Interviewer: Which surface does the binder cover? The target is a lipocalin-like domain-containing protein from Dyadobacter: MKKTLFILTFLAFVQCRESRKVDPEPLPEIASIAGKWRVIAYSRASGDSLITDTVTTENAAFYVFRYDGVLVNENGYRPCCLPQNYFLNENFFEAKPLKPVESDPACQYVYCGGCPEMTLTTPTADNLLMETCKGTYTSLVREK

The starting minibinder is: NPPLYSNEEAFDMYERNTGTADAIKILIDILIAEGEPEDEELIETLRILLTITEMMAAMTNREIRERMRQQ

Designer: Its two helices cover the target's largely hydrophobic N-terminal helix, the loop that follows, and a patch around target Y67 and L98. Every structure here, and every gain, loss or tie, is computed rather than measured. Each step makes substitutions in the template, the best binder so far.

Interviewer: True or false: E15S would outperform the starting template.

Designer: True, it is predicted to bind better. In the binder's first helix, glutamate rests against target K21 and V22, whereas serine hydrogen-bonds to the V22 backbone. A short polar side chain seems to suit this exposed main chain.

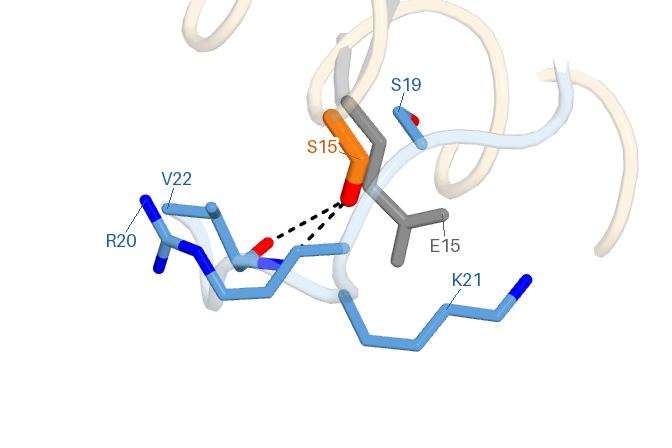
E15S beside target S19, R20, K21 and V22, with the old side chain gray, the new one orange and target residues blue. Throughout, dashed lines are the polar contacts of just the one model drawn; the description keeps to bonds found in a majority of the models.

Interviewer: Consider F11L+T18V+G19N+N61Q. Does it raise, lower or preserve binding?

Designer: It raises predicted binding and becomes the template. Binder N19 hydrogen-bonds to target R20, including its backbone, where glycine had no steady contact. Q61, in the second helix, keeps the bond to target E25's backbone and adds packing on P24. L11 holds target P24 and L98 but gives up Y67, while V18 still meets target V22. No single substitution can take the credit.

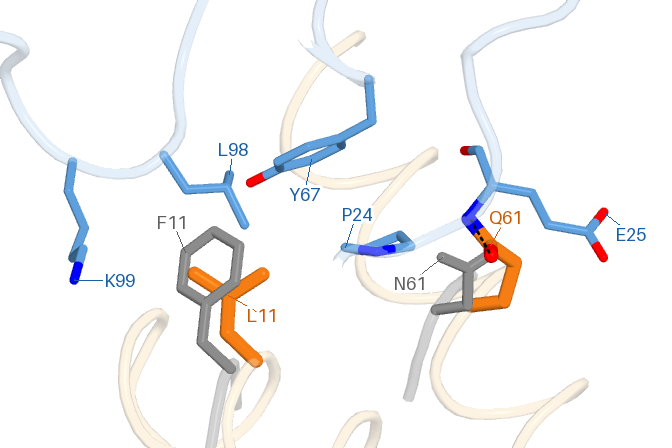
F11L and N61Q with target P24, E25, Y67, L98 and K99.

Interviewer: Would I regret ordering N7D?

Designer: Not really; predicted binding is about the same, so the template stays. Aspartate still lies against target L98 but lacks the amide that donates a hydrogen bond to its backbone. That bond appears dispensable.

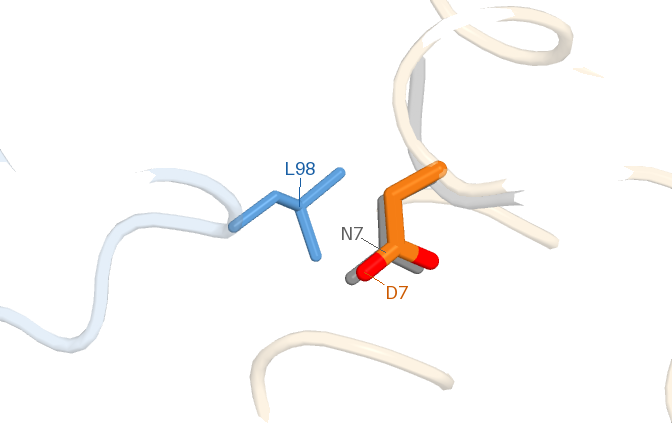
N7D beside target L98.

Interviewer: Weaker or stronger with E36R?

Designer: Neither, by prediction, and the template stands. This glutamate in the binder's connecting loop only grazes target K3. Arginine puts a like charge nearby, but a flexible loop can probably accommodate that.

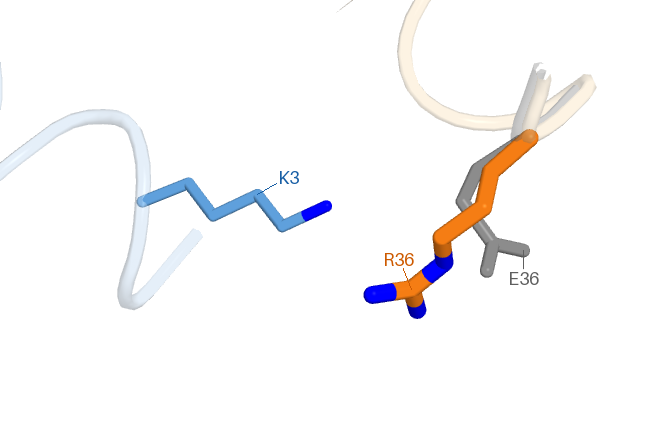
E36R beside target K3.

Interviewer: True or false: R67E would beat the template.

Designer: False, it is expected to underperform and is dropped. Arginine, late in the second helix, hardly meets target L98, while glutamate packs against it. The contacts don't explain the loss.

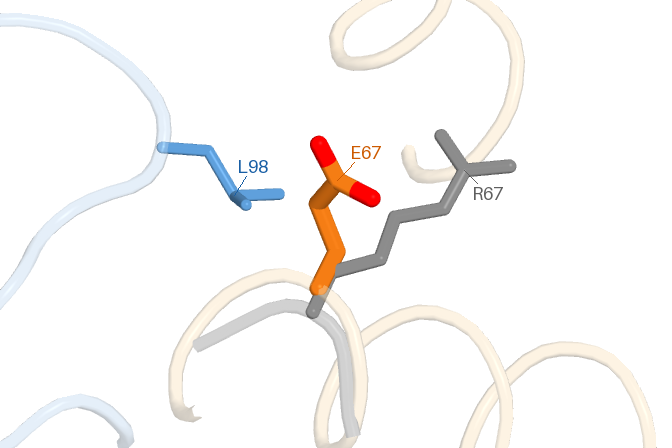
R67E beside target L98.

Interviewer: What does L31I+E36R+R69Q do to binding?

Designer: It roughly preserves it in the model, leaving the template unchanged. Binder position 31 stays marginal near target I7, and R36 again approaches target K3. Q69 gives up the salt bridge to target E29, which suggests that pairing is not essential.

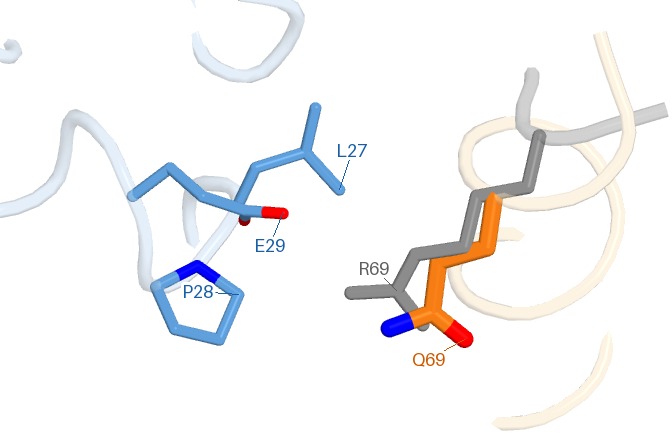
R69Q with target L27, P28 and E29.

Interviewer: Is Y14M+N19Y+I64W an order I'd regret?

Designer: Probably; predicted binding is far worse, so it is discarded. In the template, Y14 lies along target V22, D23 and P24, N19 bonds to target R20, and I64 meets target P24 and L98. The variant has no reliable placement, so its contacts are unknown. Lost ring packing, lost hydrogen bonds or crowding could each contribute.

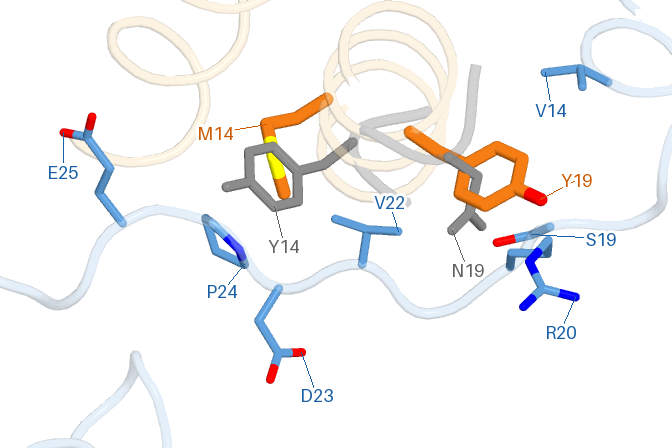
N19Y and Y14M with target V14, S19, R20 and V22 through E25.

Interviewer: Stronger or weaker with N17Y+L50K+T53N?

Designer: Stronger, in the prediction, and this becomes the template. None of these helical positions steadily touches the target, before or after. Elsewhere, binder R65 gains a bond to target E25's backbone, while packing on target Y67 and K96 is lost. The benefit may be indirect, through the binder's own fold, but the contacts don't settle it.

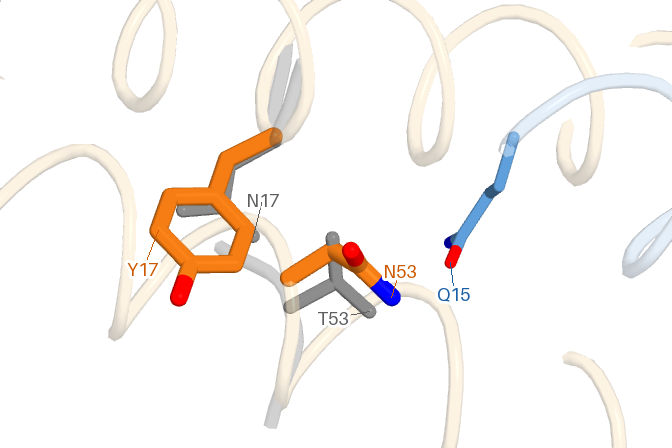
N17Y and T53N with target Q15.

Interviewer: True or false: N7D+S15E+N19R would outperform that template.

Designer: False, it is predicted to fall far behind and is dropped. Binder positions 7, 15 and 19 lose their bonds to the backbone of target L98, V22 and R20, respectively, although R19 gains a salt bridge with target E18. Since N7D alone was neutral earlier, the other two substitutions are likelier culprits.

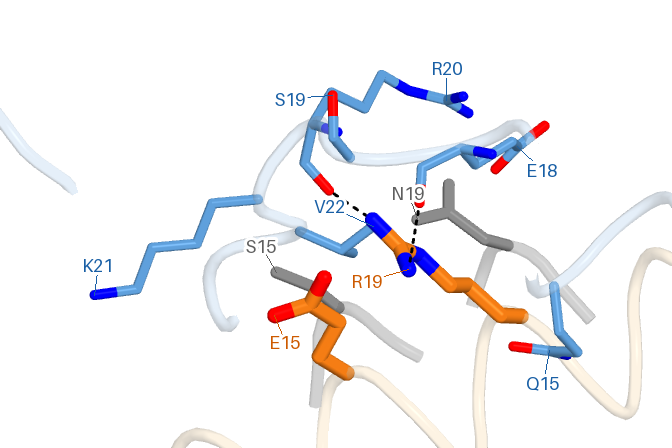
N19R and S15E with target Q15 and E18 through V22.

Interviewer: Consider L46A+I64L+Q71R. Does binding rise, fall or hold?

Designer: Computed binding falls sharply, so the template stays. Alanine no longer reaches target I7, and L64 only brushes target L98, where isoleucine packed. At the binder's tip, R71 keeps the bond to target P97 but loses those to K96. Thinner hydrophobic packing is one plausible cause.

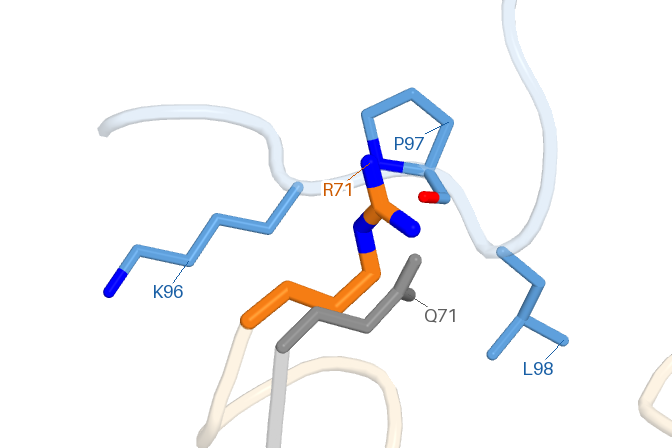
Q71R with target K96, P97 and L98.

Interviewer: Would I regret N7D+L11E+Q61E+M68F?

Designer: Probably; it is predicted to bind far worse and is set aside. No dependable pose emerges. Template L11 and M68 cover target P24, L27 and L98, so a charge and a rigid ring may fit that nonpolar patch poorly. E61 also brings an acid to a position that borders target E25.

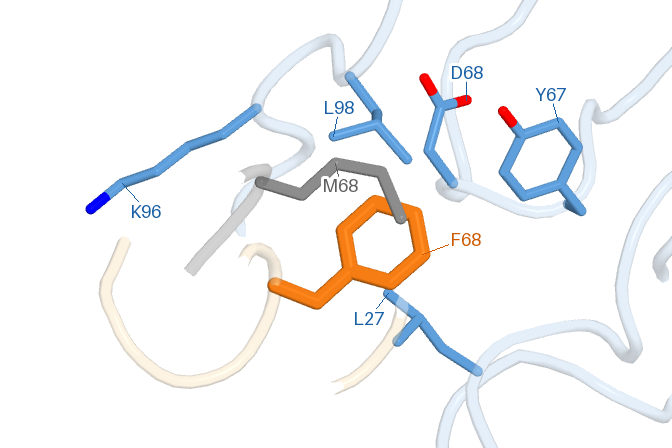
M68F with target L27, Y67, D68, K96 and L98.

Interviewer: Weaker or stronger with E34Q+L46Q+Q61E+M68T?

Designer: Much weaker, by prediction, so it isn't kept. Q34 loses the salt bridge to target K3, Q46 leaves target I7, and the short T68 scarcely reaches target L27 and L98. E61 retains glutamine's contacts. Several anchors go together, so the blame can't be divided.

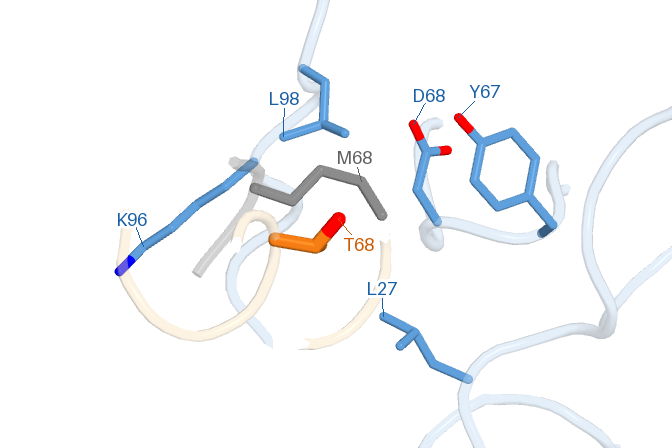
M68T with target L27, Y67, D68, K96 and L98.

Interviewer: True or false: A23G would improve on the template.

Designer: False, it is expected to bind worse and is dropped. Alanine only skims target L11, and glycine only skims target F10. Glycine tends to destabilize helices, which may matter more here than either contact.

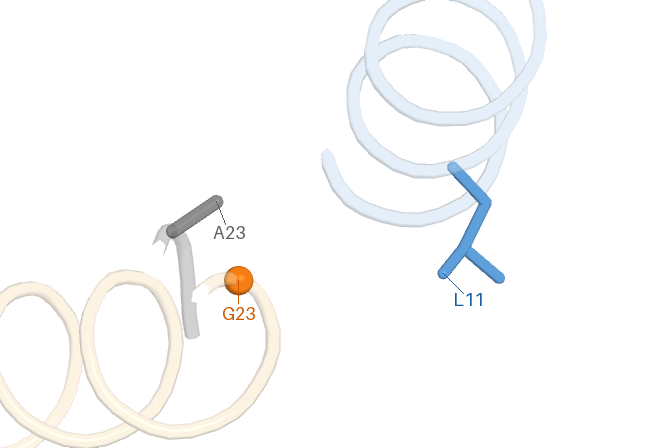
A23G beside target L11.

Interviewer: Does N7F+N19A+R65V+R69Q raise, lower or preserve binding?

Designer: It lowers predicted binding greatly, and the template stands. F7 still meets target L98, without the hydrogen bond, but binder L11, I64 and M68 all slip off it. A19 loses target R20, and V65 loses arginine's bonds to the target E25 and P26 backbone and its packing on L27. Position 69 had little contact to lose. The target loop's hydrogen bonds again look valuable.

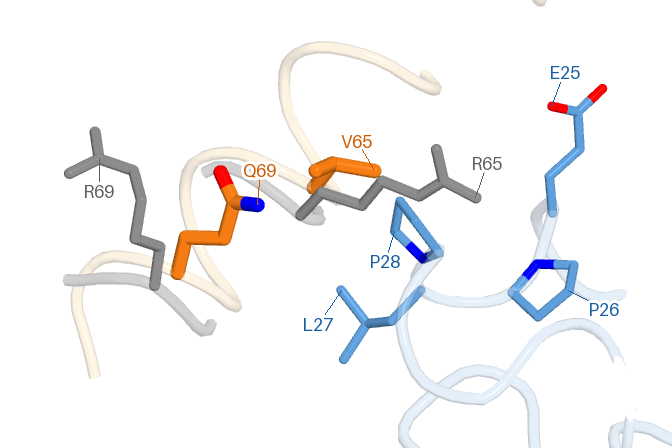
R65V and R69Q with target E25, P26, L27 and P28.

Interviewer: Is S15Y something I'd regret?

Designer: Probably; modelled binding is far worse, so serine stays. Like the original glutamate, tyrosine lies against target K21 and V22 without the backbone bond. Binder L11 also loses target P24, and binder Y14 loses target V22. Larger side chains may hold the loop too far away.

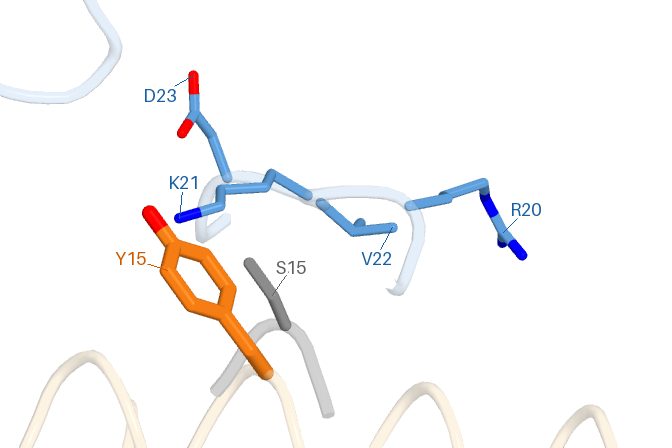
S15Y with target R20, K21, V22 and D23.

Interviewer: And N19Y+T20Q+L42F+Q71L, weaker or stronger?

Designer: Far weaker, in the prediction, so it is not carried forward. Y19 trades the bonds to target R20 for packing on target V14, and Q20 loses threonine's bond to target Q15. F42 still meets target I7. L71 packs on target K96 and L98 but loses the bond to P97. The added packing apparently fails to repay the lost hydrogen bonds.

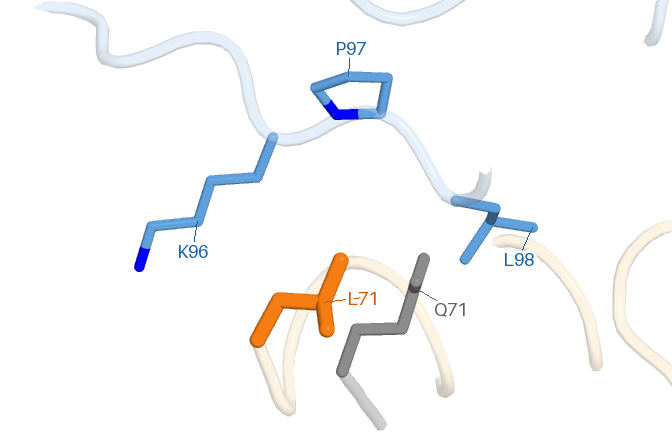
Q71L with target K96, P97 and L98.

Interviewer: Which design comes out best overall?

Designer: The one carrying F11L+E15S+N17Y+T18V+G19N+L50K+T53N+N61Q. It is predicted to bind far better than the start, with a confidently modelled interface. Its sequence is: NPPLYSNEEALDMYSRYVNTADAIKILIDILIAEGEPEDEELIETLRILKTINEMMAAMTQREIRERMRQQ

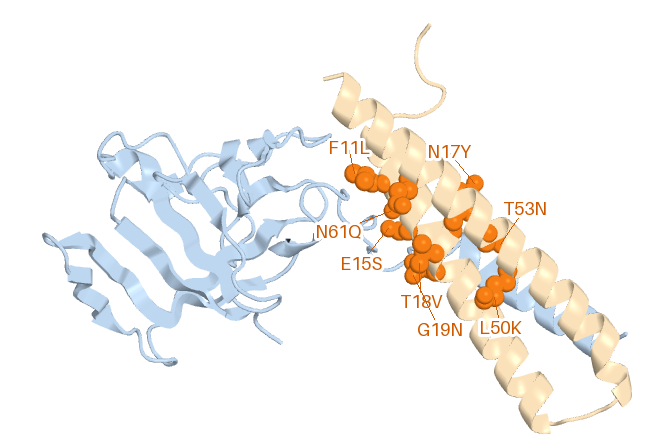
The final complex, with the target pale blue, the binder pale orange and side chains that differ from the start as orange spheres.

Interviewer: What does this target want from a binder?

Designer: The predictions favor hydrogen bonds to its loop backbones: a small polar S15 for target V22, amides at N19 and Q61 for target R20 and E25, a long R65 for target E25 and P26, and Q71 for target K96 and P97.

They also favor nonpolar cover. Binder L11, Y14, I64 and M68 share the patch formed by target V22, P24, L27 and L98. Binder L27, L42 and L46 lie on the target's helix around I7, with acidic E34 and D39 pairing with target K3, and T20 bonding to target Q15.

On the binder, the predictions argue against bulk at 15, glycine at 23 and glutamate at 67, each tested alone. Replacing N19, or shrinking or adding polarity to the hydrophobic anchors, also looks unfavorable, though that evidence comes only from combined substitutions.